# Tuning a minibinder against a DUF3263 protein

The target is a DUF3263 domain-containing protein from Galactobacter valiniphilus.

Target sequence: METGEEPVAEARDTPLTPTEQKMLRLESRPFKYAGAKQEAIRALLNLSSAVYYQRLNRLIDSEAAEAFDPQLVRRLRASRPAPLAASSTPVRRSLPGPDTEHEES

Starting binder: MSEEEFEGLTIEEKMIVIMFNIYLKKYIEYLERKRGEPFSEEEKAEIKEKAAWNFFFYYNRIMRQ

In silico complex, binder last:
């Protein structure tokens, strides 16, 4: 065991919990409507949106999440406010819009 | 809001979620007042999603380092 190494939330050997995996899968699927996404979060995870996004924000900083889906995690990290993100509104078009996605499930 | 939704959160995290939800409700009411008409349920869901995303990113990055 590496003593003196901070076990940074088990950055390397930490498997994602089933909830965390479902969160990443939900994020990888586009939703045309935020309401539909919030219903899916409630139905699949039994979480409110507030709790979901609190946990998601923490999750995407982990190496386990990046290993699970690096493109997704990179996109999610880029959608967060940066300390100096152009000193403009950090609010981007976080919704991809109807022409980007079509929900099949 | 059910208490089961807060399982796995620390007491501080529960309080912040509660405060966020109170703030969000007042924020939506303010925006509706400026707009002059109510938002649809989907519009409220969009506002909630964006606000939660930004709020908890800020909290996690600054407060919990």
């Amino acid at each position: 065991m590496e003593t003196g190494e901070e076990p940074v939330a088990e950055a390397r050997d930490t498997p994602l919990t089933p909830t965390e995996q479902k969160m990443l899968r939900l994020e990888s699927r586009p939703f045309k409507y935020a309401g539909a996404k919030q219903e899916a979060i409630r139905a699949l995870l039994n979480l409110s949106s507030a709790v979901y996004y609190q946990r998601l924000n923490r999750l995407i900083d982990s190496e386990a999440a990046e290993a699970f889906d690096p493109q997704l995690v990179r996109r999610l990290r880029a959608s967060r406010p940066a300390p100096l993100a152009a000193s403009s509104t950090p609010v981007r078009r976080s919704l991809p819009g109807p022409d980007t996605e079509h929900e099949e499930s | 809001m059910s208490e089961e939704e807060f399982e796995g959160l620390t007491i501080e995290e529960k309080m912040i979620v509660i405060m966020f939800n109170i703030y969000l409700k007042k924020y939506i009411e303010y925006l509706e007042r400026k707009r002059g008409e109510p938002f649809s349920e989907e519009e409220k869901a969009e506002i909630k999603e964006k606000a939660a995303w930004n709020f908890f990113f800020y909290y996690n990055r600054i407060m919990r380092q």

Every structure and outcome here is a computed prediction, and none has been measured in a lab.

## 1. What do E13I and F56Y do together?

In the starting binder, our first parent, E13 on helix 2 grazes target Q54 and R58. F56 on helix 3 rests against target A50, Y53 and Q54.

Prediction: The variant comes out behind, with no reliable placement on the target. Either the lost charge or the added hydroxyl could be responsible, and neither substitution is kept.

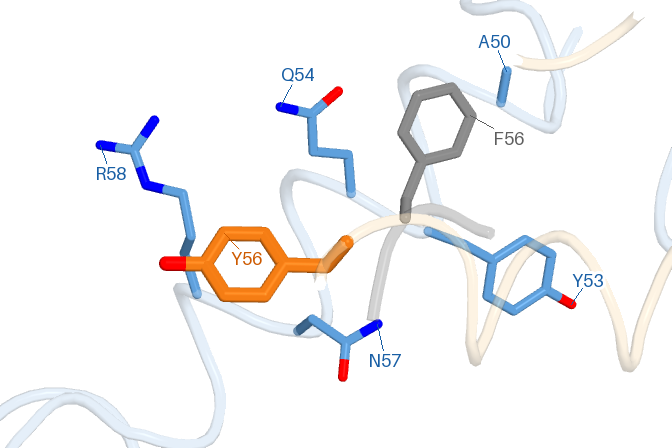
F56Y near target A50, Y53 and Q54, with the old side chain gray, the new one orange and target residues blue. Throughout, dashed lines are the polar contacts of just the one model drawn; some don't hold up in repeat predictions, and the text doesn't count them.

## 2. How does L9F affect the interface?

L9, in a binder loop, leans on target V51.

Prediction: The modelled interface improves, making this the new parent. F9 keeps V51 and reaches target Q54 and R55, probably because its ring covers more of that helix. Binder E5 also gains contacts with target S48, V51 and R55, and binder R64 no longer sits near the like charge of target R58.

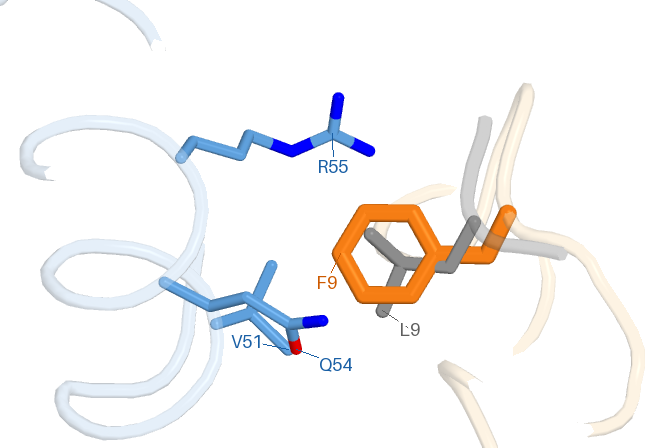
L9F with target V51, Q54 and R55.

## 3. What happens with E7R and A45L?

Both binder positions make backbone hydrogen bonds, E7 to target R55 and A45 to target Q38. A45 also nestles against target A34.

Prediction: This is expected to be a far weaker binder, and the parent stays. No dependable pose emerges, so the contacts cannot separate the effect of reversing a charge from that of adding bulk.

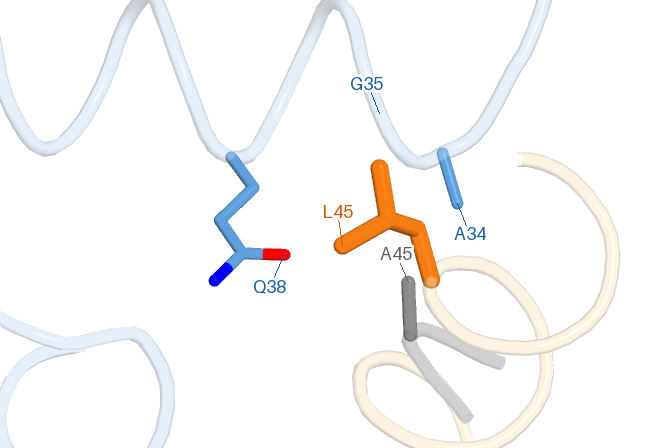
A45L with target A34, G35 and Q38.

## 4. What does the hydroxyl of F20Y change?

F20, on binder helix 2, lies against target A50.

Prediction: Predicted binding is about the same, so F20 remains. Tyrosine makes the same contact, suggesting that the ring does the packing and the hydroxyl adds little.

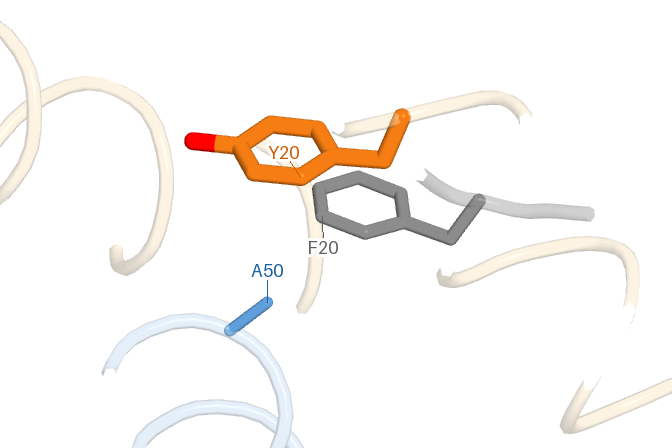
F20Y beside target A50.

## 5. How do E13S and K48S fare?

In the current parent, E13 forms a salt bridge with target R58, while K48 only brushes target Q38.

Prediction: The pair is predicted to weaken binding and is dropped. The binder sits differently, with S13 skimming target R42 and S48, and its own S48 finding no stable partner. Losing the salt bridge is a plausible cause, though the substitutions cannot be separated.

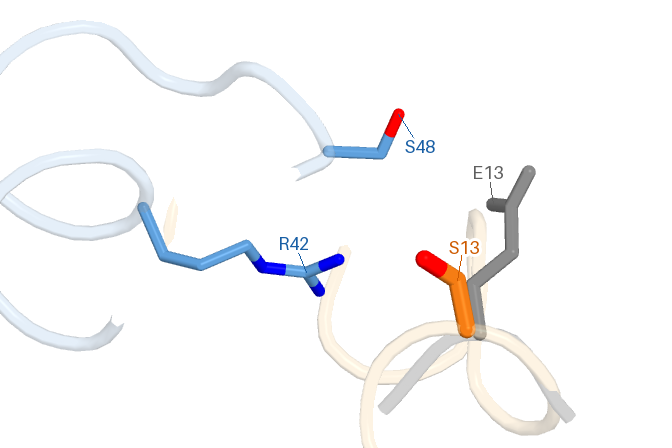
E13S with target R42 and S48.

## 6. What follows from E42A and F57Y?

Binder E42 touches target Y33 and A34 and hydrogen-bonds to the backbone of A34 and G35. Binder F57 lies against target R80 and P81.

Prediction: The modelled interface deteriorates, leaving the parent in place. In a shifted pose, A42 has no lasting contact and Y57 keeps only R80, although binder E46 gains a hydrogen bond to the target A34 backbone. Glutamate suits the exposed backbone amides at the start of a helix, so its removal may matter, but the tyrosine could contribute too.

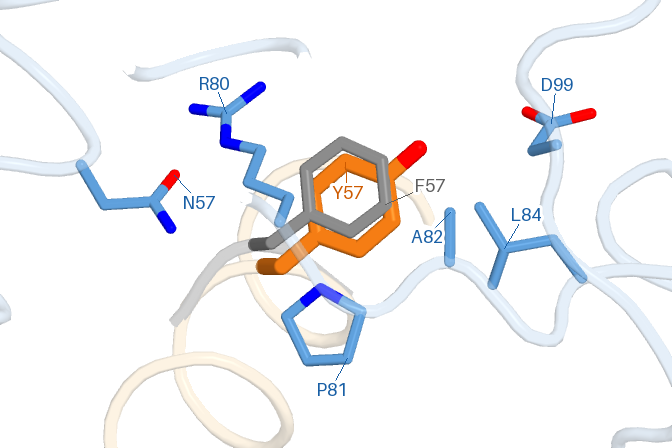
F57Y with target residues including R80, P81 and A82.

## 7. What does A45L do alone?

Binder A45 holds its methyl group against target A34, while its backbone bonds to target Q38.

Prediction: The variant is predicted to bind worse, so alanine stays. L45 touches Q38 but loses both original interactions, while binder W53 gains a backbone hydrogen bond to target N57. Leucine probably needs too much room for this close approach. The larger setback in variant 3 suggests that E7R added its own cost.

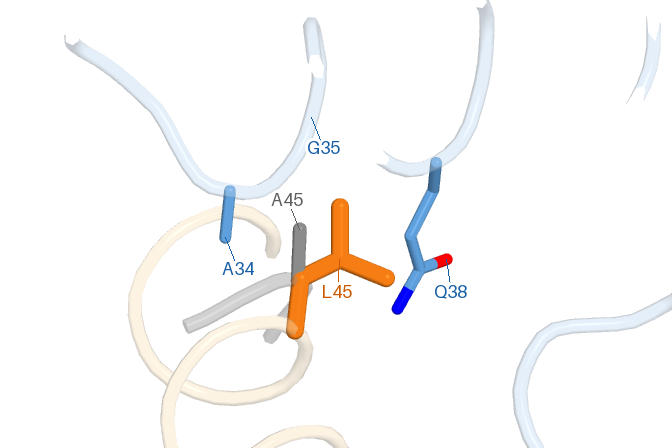
A45L beside target A34, G35 and Q38.

## 8. Does K50I matter?

K50, on binder helix 3, has no consistent contact with the target.

Prediction: The two designs come out about level, and lysine is retained. Isoleucine finds no partner either, so its hydrophobic surface apparently has nothing to pack against on the target.

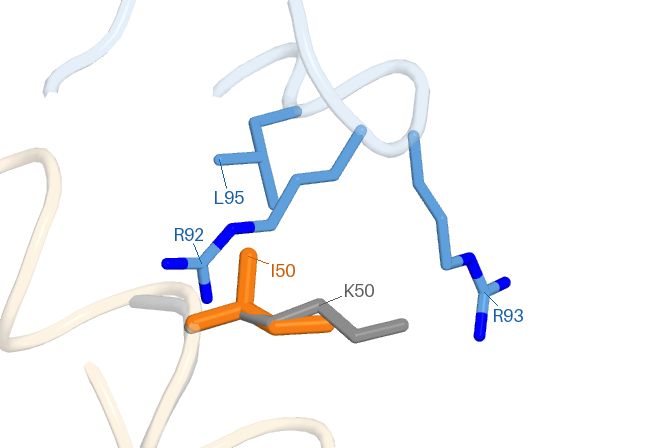
K50I with target R92, R93 and L95.

## 9. What happens with F56T?

Binder F56 spreads its ring across target A50, Y53 and Q54. Threonine is much smaller and carries a hydroxyl.

Prediction: The variant comes out far ahead and becomes the parent. T56 gives up A50 but still touches Y53 and Q54, adding hydrogen bonds to target N57 and the Y53 backbone. A small polar residue seems to suit this partly polar patch and let the binder reseat.

As the pose shifts, binder F9 reaches target L47, and binder E13 meets target V51 and forms a salt bridge with R55. Binder E5 loses its hold on target S48 and V51.

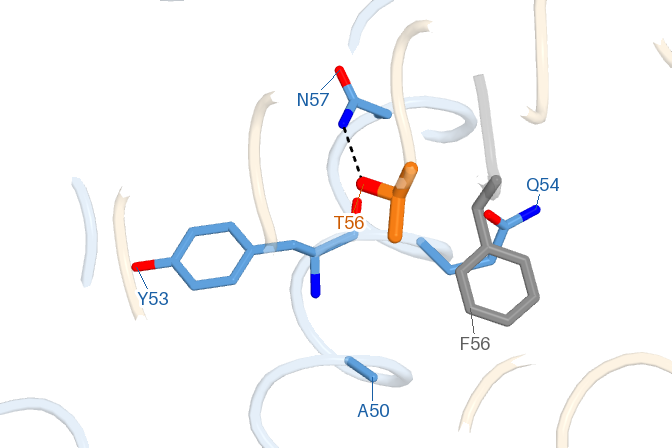
F56T with target A50, Y53, Q54 and N57.

## 10. How does K50R compare?

Binder K50 still has no regular target partner, and arginine preserves its positive charge.

Prediction: Arginine is predicted to weaken binding and is not kept. R50 makes no stable contact either. Elsewhere, binder W53 loses target L76 and its backbone bond to N57, and binder T56 loses its bond to the target Y53 backbone. The contacts do not explain how position 50 would cause this.

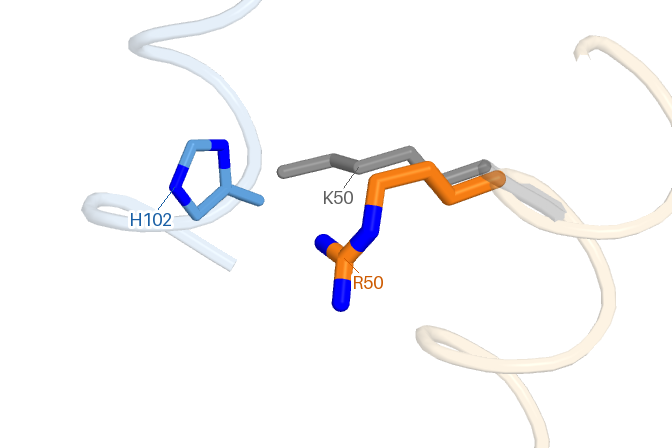
K50R near target H102.

## 11. What do the added charges of V17E and N54D do?

V17, on binder helix 2, lightly touches target S48, A50 and V51. N54, on helix 3, sits against target P81.

Prediction: This is expected to be a stronger binder, and both substitutions carry forward. The contacts at both positions are unchanged, leaving the gain unexplained. Extra negative charge might complement this arginine-rich target surface.

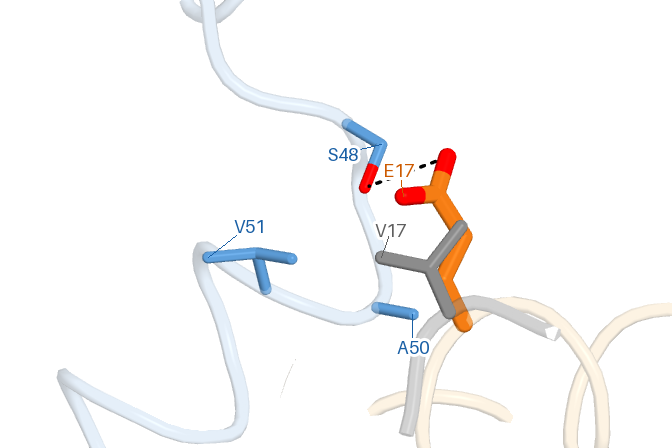
V17E with target S48, A50 and V51.

## 12. What is the effect of E5M?

In this parent, E5 on helix 1 makes no sustained contact with the target.

Prediction: Expected binding hardly changes, so the parent stands. Methionine swaps a charge for a flexible hydrophobic chain, but it too fails to settle on the target.

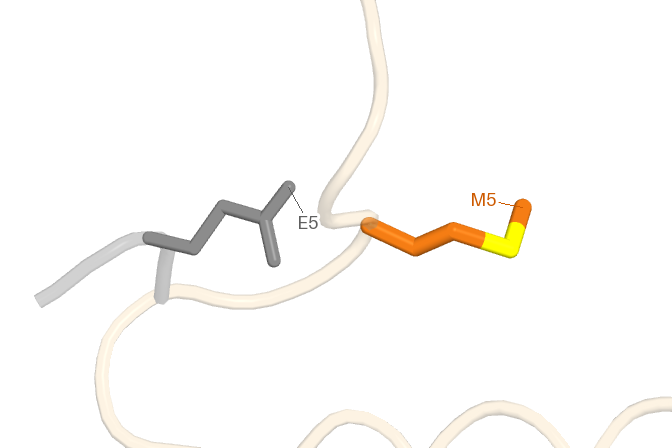
E5M, with no target residue close enough to draw.

## 13. How does F57D play out?

Binder F57 covers target R80 and P81. Aspartate replaces its ring with a short, negatively charged side chain.

Prediction: The modelled interface deteriorates sharply, and F57 stays. D57 touches both residues and even forms a salt bridge with R80, but the pose shifts and binder Y58 loses target P81 and its hydrogen bond to the A82 backbone. The ring probably provides broad packing that a charge pair cannot replace.

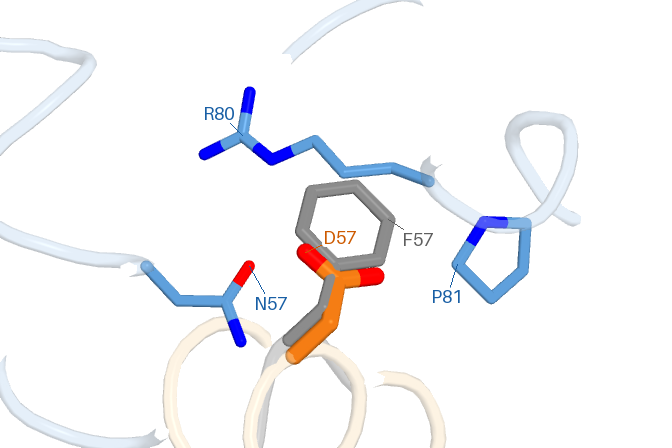
F57D with target N57, R80 and P81.

## 14. What happens when E5M comes with G8S?

Binder E5 remains without a steady partner, while binder G8 makes a backbone hydrogen bond to target R55.

Prediction: The pair is predicted to strengthen binding and joins the parent. M5 now lies against target N46 and L47, and binder F9 adds target S48, although S8 loses the bond to R55. Since E5M alone changed little, G8S appears to matter, by itself or in combination. Serine is less flexible than glycine and may help orient M5.

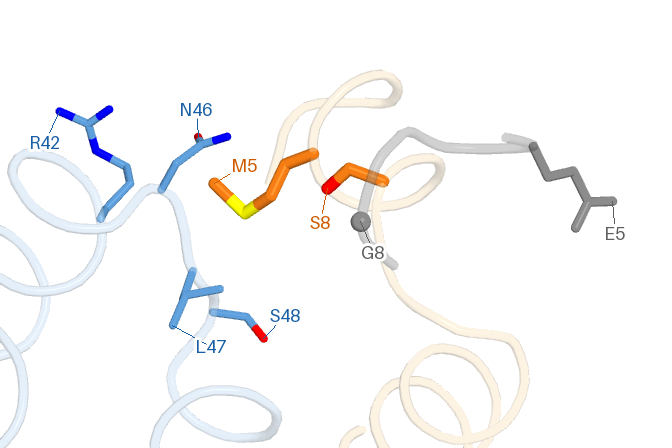
E5M and G8S with target R42, N46, L47 and S48.

## 15. Does K50N make a difference?

Binder K50, still lacking a firm target contact, becomes a shorter, neutral amide.

Prediction: The variant is predicted to bind about as well as the parent, which is retained. N50 also stays unengaged. Together with K50I, this suggests that the positive charge is dispensable.

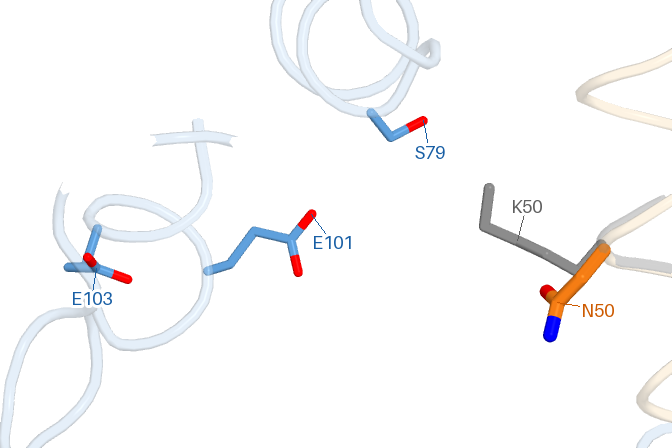
K50N with target S79, E101 and E103.

## 16. What does the reversal T56F show?

Binder T56 touches target Y53 and Q54 and hydrogen-bonds to N57 and the Y53 backbone.

Prediction: Phenylalanine falls far behind in the prediction, so threonine stays. The ring regains target A50 but makes neither hydrogen bond. The shifted pose adds some packing by binder E13 and E17, yet separates binder M5 from target L47 and binder F9 from target S48. It also breaks the salt bridge from binder E12 to target R58. As in variant 9, position 56 appears to govern how the whole binder sits.

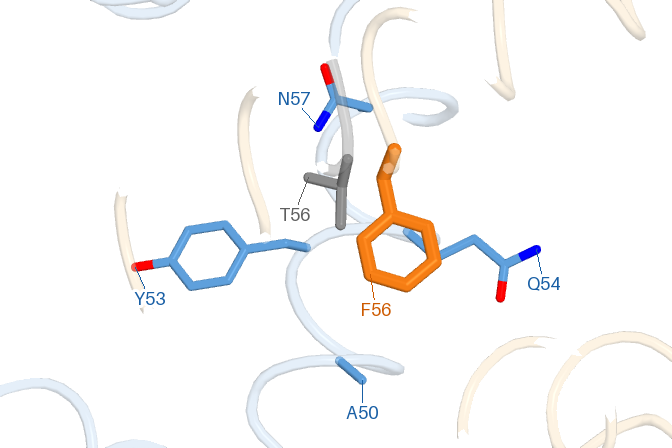
T56F with target A50, Y53, Q54 and N57.

## 17. What does the reversal D54N show?

Binder D54 rests against target P81 and G97.

Prediction: Modelled binding is essentially unchanged, and D54 remains. N54 keeps P81 and trades G97 for a hydrogen bond to target D99. This hints that V17E drove the gain in variant 11, although the parent has changed since then.

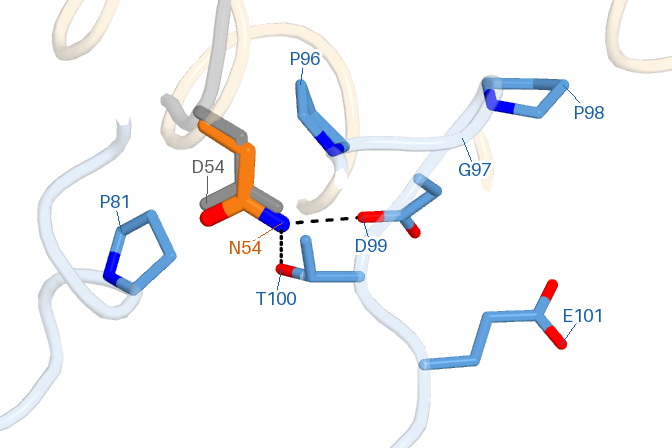
D54N with target residues including P81, G97 and D99.

## What does this target want from a binder?

The best design carries E5M, G8S, L9F, V17E, N54D and F56T, and is predicted to bind far better than the start.

Final binder: MSEEMFESFTIEEKMIEIMFNIYLKKYIEYLERKRGEPFSEEEKAEIKEKAAWDFTFYYNRIMRQ

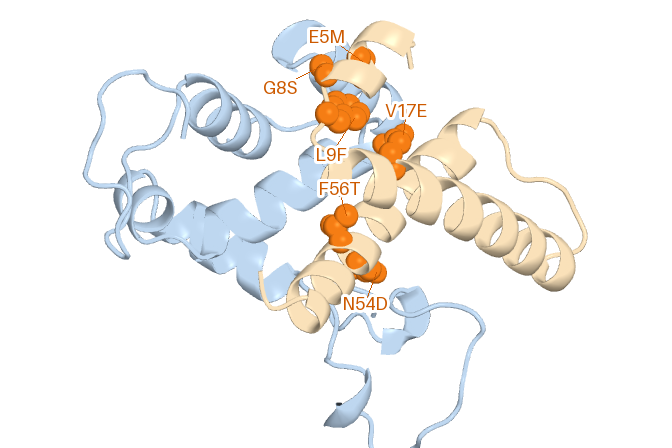
The final complex, with the target pale blue, the binder pale orange and side chains that differ from the start as orange spheres.

The predictions favor an interface built around binder helix 3. The clearest preference is for small, hydrogen-bonding threonine at position 56, facing target Y53 and N57. Nearby, large rings supply the packing: binder W53, never substituted, contacts target Y53, L56, I60, L76 and R80, while binder F57 and Y58 cover the region around target P81. Toward the helix's other end, a small A45 and the carboxylate of E42 appear to suit target A34 and G35.

Away from that helix, the predictions favor an aromatic binder F9 against target L47, S48 and V51, and a hydrophobic M5 when accompanied by S8. On helix 2, acidic E12 and E13 pair with target R58 and R55, and E17 hydrogen-bonds to target S48.

They argue against a bulky ring at binder position 56, leucine at 45, aspartate at 57 and, for unclear reasons, arginine at 50.